The target was the threonyl-tRNA synthetase editing domain-containing protein from Sulfobacillus thermosulfidooxidans.

Target sequence: MSCVLSSCFSIIPKRRNKIWGIVADKENVTVKALYFYTQAFSALPALPAIRSASEKPRAISVKDATVIYLALEQGDTDQSVSGCLLDFIRERRRNGLPVVIHSFNHLSDCPMPLNPAKKLYERLPQQLVATGIEHILSTTFGWIYEISMTDVGERGSKGRILCAQIAERPSR

Starting minibinder sequence: GKLTVKEKEGVGMNLIGLSDMPDIKADELKEKILASFKENVKDPELAKKLMEKAEEIVNSLKGEEDGHDKIMEAIFALIAQN

All structures and outcomes here came from computed predictions, and no affinity was measured.

In the F76Y variant, the predicted interaction with the target was strengthened. On the binder's fourth helix, F76 had rested against the target's Q126, Q127 and A130. Tyrosine kept those contacts and added a hydrogen bond to Q127, while the binder's E73 settled against Q126. The hydroxyl probably helped by giving the ring a polar partner for the glutamine. This variant became the baseline.

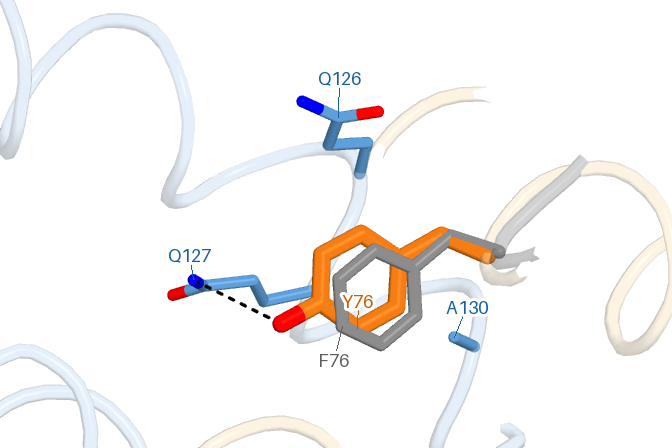
F76Y beside the target's Q126, Q127 and A130, with the old side chain gray, the new one orange and target residues blue. These views use one predicted model apiece and draw its polar contacts as dashes; some don't hold up in repeat predictions, and the text doesn't count them.

Bottom line on E73D: far poorer predicted binding. E73, also on the fourth helix, had leaned on the target's Q126, and with aspartate the binder could not be placed reliably. The charge was unchanged, so shorter reach or aspartate's weaker liking for helices may have been responsible.

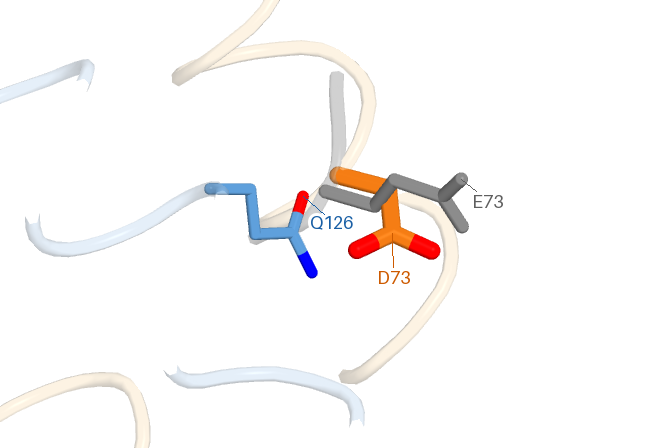
E73D laid onto the earlier design's pose, near the target's Q126.

Flagging N40S/E73I: probably much looser than the baseline. Position 40, on the second helix, had no lasting target contact with either residue. I73 only grazed the target's Q126, the binder shifted, and its E9 left the target's L86. Isoleucine branches close to the backbone and may have fitted poorly, but neither swap was tested alone.

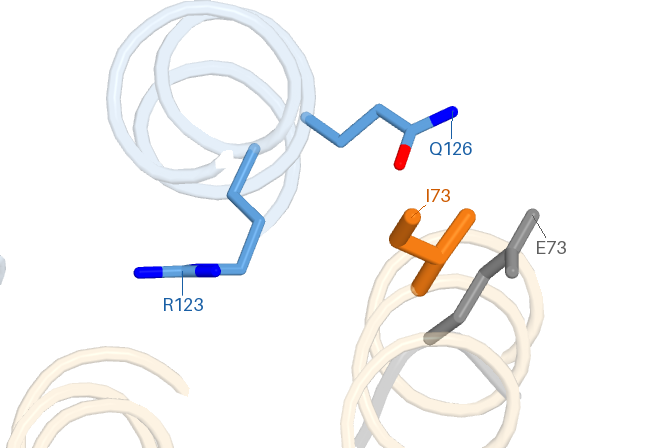
E73I with the target's R123 and Q126.

The predicted effect of G12A/K53E on binding was an improvement. On the first helix, G12 had scarcely reached the target's A130 and T131, whereas alanine sat against both. Position 53, on the third helix, stayed off the interface. The binder's S19 gained a hydrogen bond to the target's Q127, and its D20 a salt bridge to R123. The binder's K8 lost touch with the target's T131, and D20 gave up a hydrogen bond to the Q79 backbone.

A methyl group that filled a gap and steadied the helix was a plausible explanation, though this step did not separate the swaps. Both joined F76Y in the baseline.

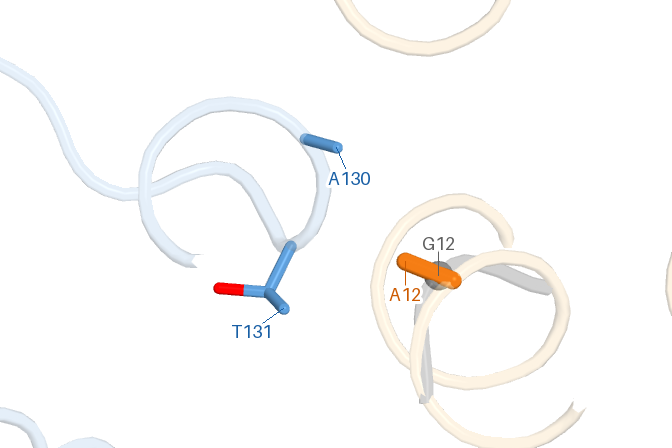
G12A with the target's A130 and T131.

In the V5L variant, the modelled interaction with the target was preserved. V5, early in the first helix, had only brushed the target's R90 and T131, and the longer leucine reached G132. This peripheral contact brought no clear benefit, so valine stayed.

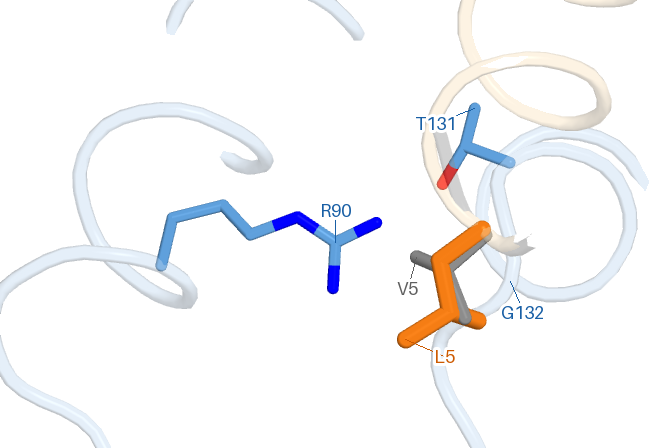
V5L with the target's R90, T131 and G132.

Bottom line on D20P: predicted binding essentially unaffected. D20, on the first helix, had touched the target's T77 and D78, hydrogen-bonded to the D78 backbone and formed a salt bridge with R123. Proline kept only the packing against D78, while the binder's E9 picked up the target's T131. Removing a negative charge from beside D78 may have offset the lost polar bonds. The swap was not kept.

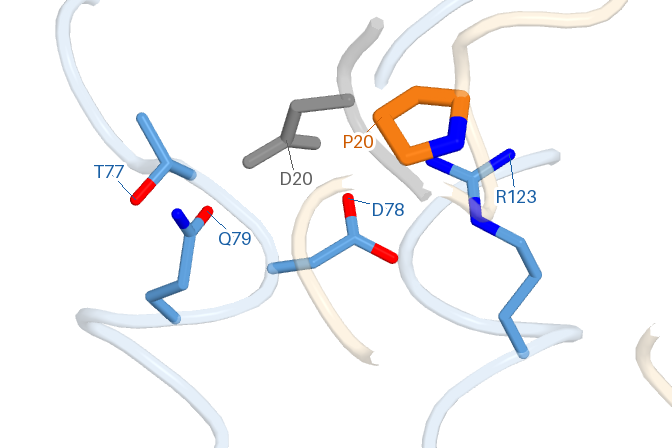
D20P with the target's T77, D78, Q79 and R123.

Flagging K48E/Q81E: probably indistinguishable from the baseline. These binder positions, on the third and fourth helices, had no stable contact with the target before or after. Extra negative charge there seemed to matter little, and the baseline stood.

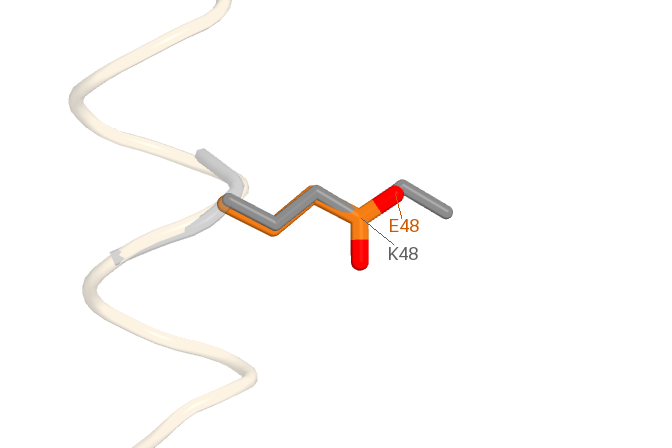
K48E, with no target residue close enough to be drawn.

The computed effect of A12V on binding was neutral. Valine sat on the target's A130 and T131 as alanine had, and the binder's K8 regained T131. However, the binder's M13 lost the target's L86 and T131, and its I16 lost S82. The extra bulk appeared to trade one set of contacts for another, so alanine stayed.

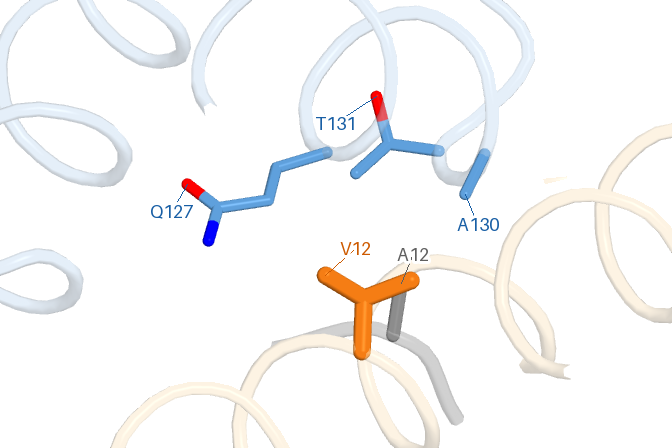
A12V with the target's Q127, A130 and T131.

In the K8Q variant, the predicted interaction with the target held about steady. K8, on the first helix, had lain against the target's G132. Glutamine instead touched T131 and hydrogen-bonded to the A130 backbone. The binder's M13 moved from the target's T131 to Q79 and G83, with a backbone hydrogen bond to Q79, while the binder's S19 and D20 lost their polar links to Q127 and R123. A positive charge at position 8 thus looked dispensable, but the swap was not adopted.

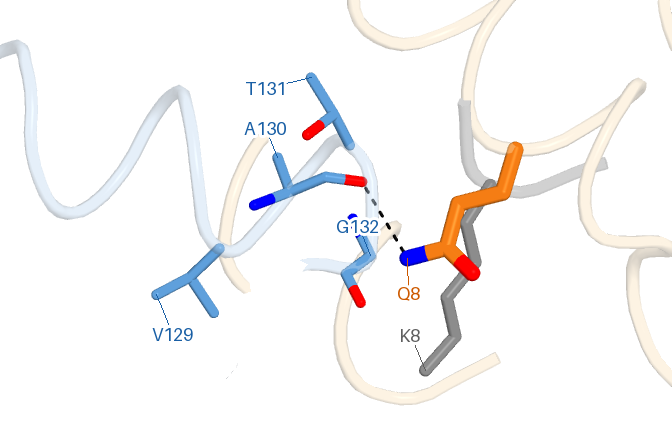
K8Q with the target's V129, A130, T131 and G132.

Bottom line on S19R: much poorer binding expected. The small S19, on the first helix, had fitted against the target's D78 and hydrogen-bonded to Q127. Arginine still touched D78 and bonded to Q126 instead, but it pressed against the target's positively charged R123. The binder's D20 lost its R123 salt bridge and D78 packing, and its E73 lost Q126. Crowding and charge repulsion were both likely causes.

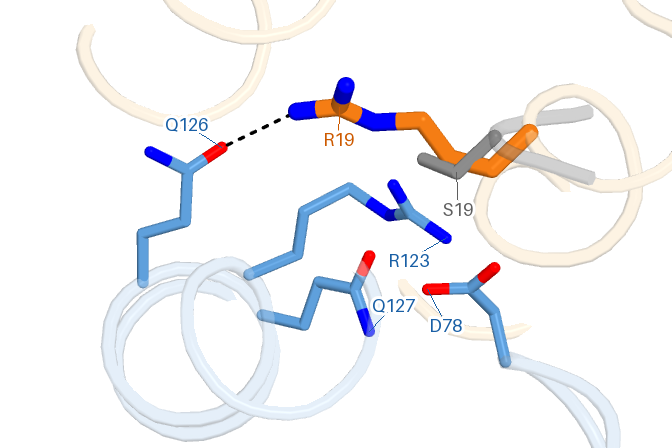
S19R with the target's D78, R123, Q126 and Q127.

Flagging K8E: probably far looser than the baseline. Where lysine had met the target's G132, glutamate left no dependable binding pose. Since the similarly sized glutamine had been tolerated, the negative charge was the likelier problem. A target helix ends just before G132, and the exposed carbonyl oxygens at such an end tend to disfavor a nearby acid.

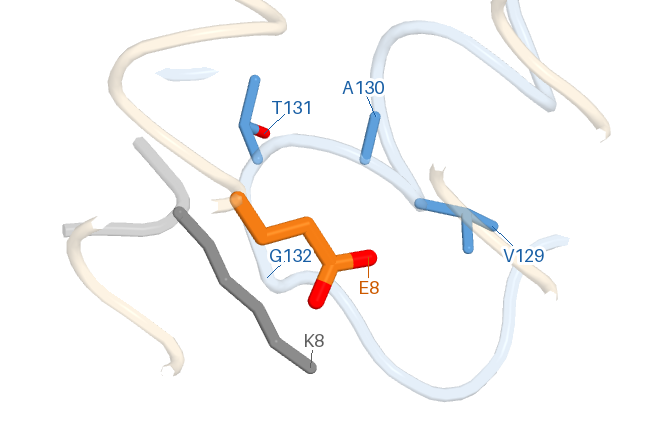
K8E with the target's V129, A130, T131 and G132.

The predicted effect of S19K on binding was a large reduction. With lysine in place of the serine that had contacted the target's D78 and Q127, no convincing pose emerged. As with arginine, a long, positive side chain seemed ill suited to the space near the target's R123, despite the acidic D78 nearby.

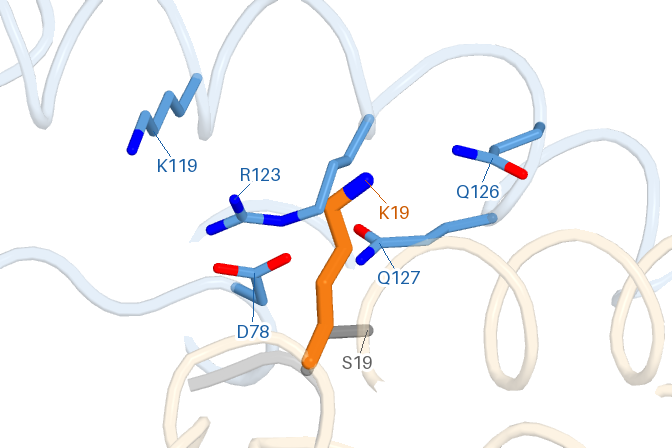
S19K laid onto the earlier design's pose, among the target's D78, K119, R123, Q126 and Q127.

In the K8E/E9K variant, the modelled interaction with the target was greatly weakened. On the first helix, K8 had touched the target's G132, while E9 had rested on L86 and formed a salt bridge with R90. Exchanging their charges left the binder without a trustworthy pose. Lysine would be expected to repel R90, but K8E alone had done similar damage, so the cost of E9K remained unknown.

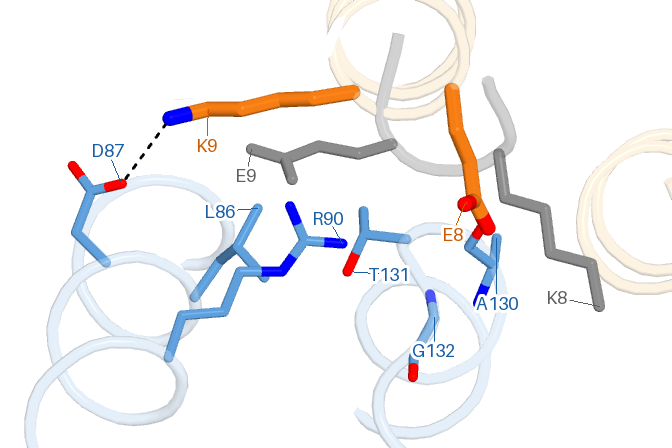
K8E/E9K with the target's L86, D87, R90, A130, T131 and G132.

Bottom line on E73N: poorer predicted binding. Asparagine touched the target's Q126 just as glutamate had, so the contacts did not explain the drop. Like aspartate, it is short and a weaker helix former, which may have counted against it.

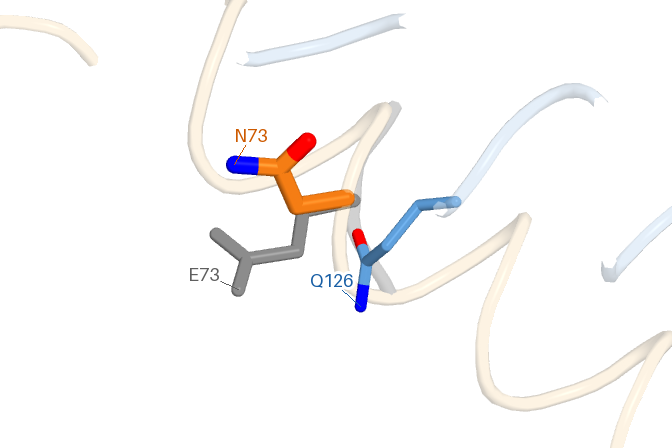
E73N with the target's Q126.

Flagging E73P: probably looser than the baseline. Proline also kept the contact with the target's Q126. However, the binder's S19 lost its hydrogen bond to Q127, and its D20 exchanged the R123 salt bridge for a hydrogen bond to the target's Q79 backbone. Lacking a backbone NH, proline may have disturbed the fourth helix.

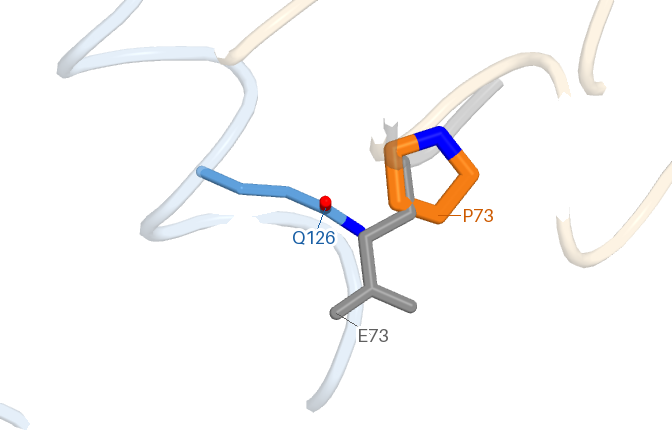
E73P with the target's Q126.

The computed effect of E73L on binding was neutral. Leucine kept glutamate's contact with the target's Q126 and also reached R123. The binder's D66 and D69 formed salt bridges with the target's K119 and R123, respectively, and its D20 bonded to the Q79 backbone. In exchange, the binder's E9, M13 and S19 lost their respective links to the target's L86, T131 and Q127. Position 73 apparently depended less on charge than on a fairly long, helix-friendly side chain. Glutamate was retained.

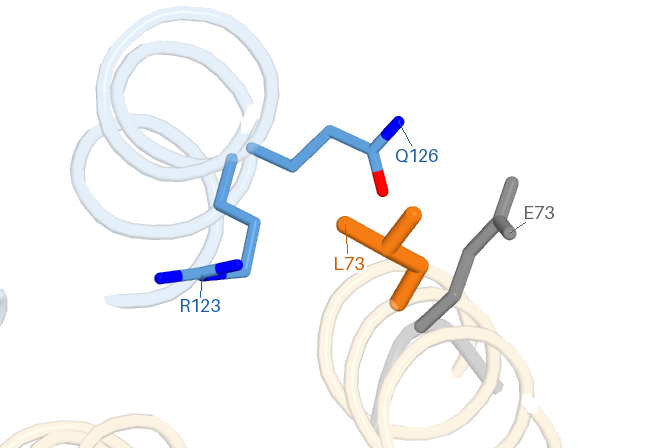
E73L with the target's R123 and Q126.

In the A80K variant, the predicted interaction with the target was weakened. Late in the fourth helix, both alanine and lysine lay against the target's V129. The contacts gave no clear reason for the loss, though a long, charged side chain may have suited this nonpolar spot less well.

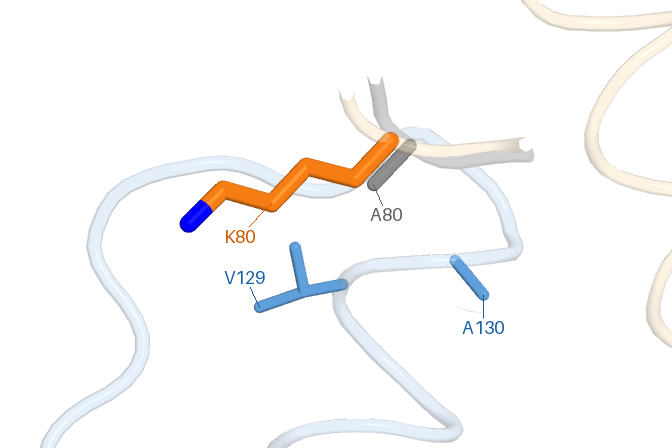
A80K with the target's V129 and A130.

The best design overall carried G12A/K53E/F76Y. It was predicted to bind better than the starting design, with a confidently modelled interface.

Final sequence: GKLTVKEKEGVAMNLIGLSDMPDIKADELKEKILASFKENVKDPELAKKLMEEAEEIVNSLKGEEDGHDKIMEAIYALIAQN

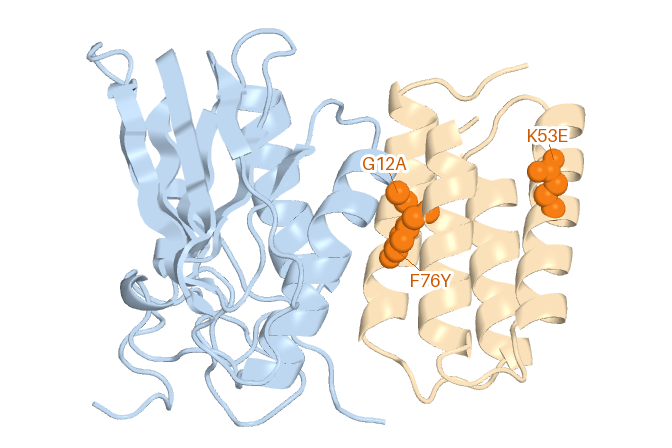
The final complex, with the target pale blue, the binder pale orange and side chains that differ from the start as orange spheres.

The predictions favored a binder whose first and fourth helices covered the target's T77–R90 and R123–G132 stretches. On the first helix, they favored alanine or valine at 12 against the target's A130 and T131, and a small, polar serine at 19 near Q127. Lysine or glutamine served at 8. The binder's E9 paired with the target's R90, M13 covered L86 and T131, and I16 lay across D78, Q79, S82 and Q127, though none of these three was varied alone. Position 20 accepted either aspartate or proline.

On the fourth helix, the predictions favored tyrosine at 76 to pack and hydrogen-bond at the target's Q127, glutamate or leucine at 73 against Q126, and alanine at 80 against V129. The untested binder residue I79 added nonpolar contact with the target's A130. The computed outcomes argued against glutamate at 8, long positive side chains at 19, lysine at 80, and aspartate, asparagine, proline or possibly isoleucine at 73.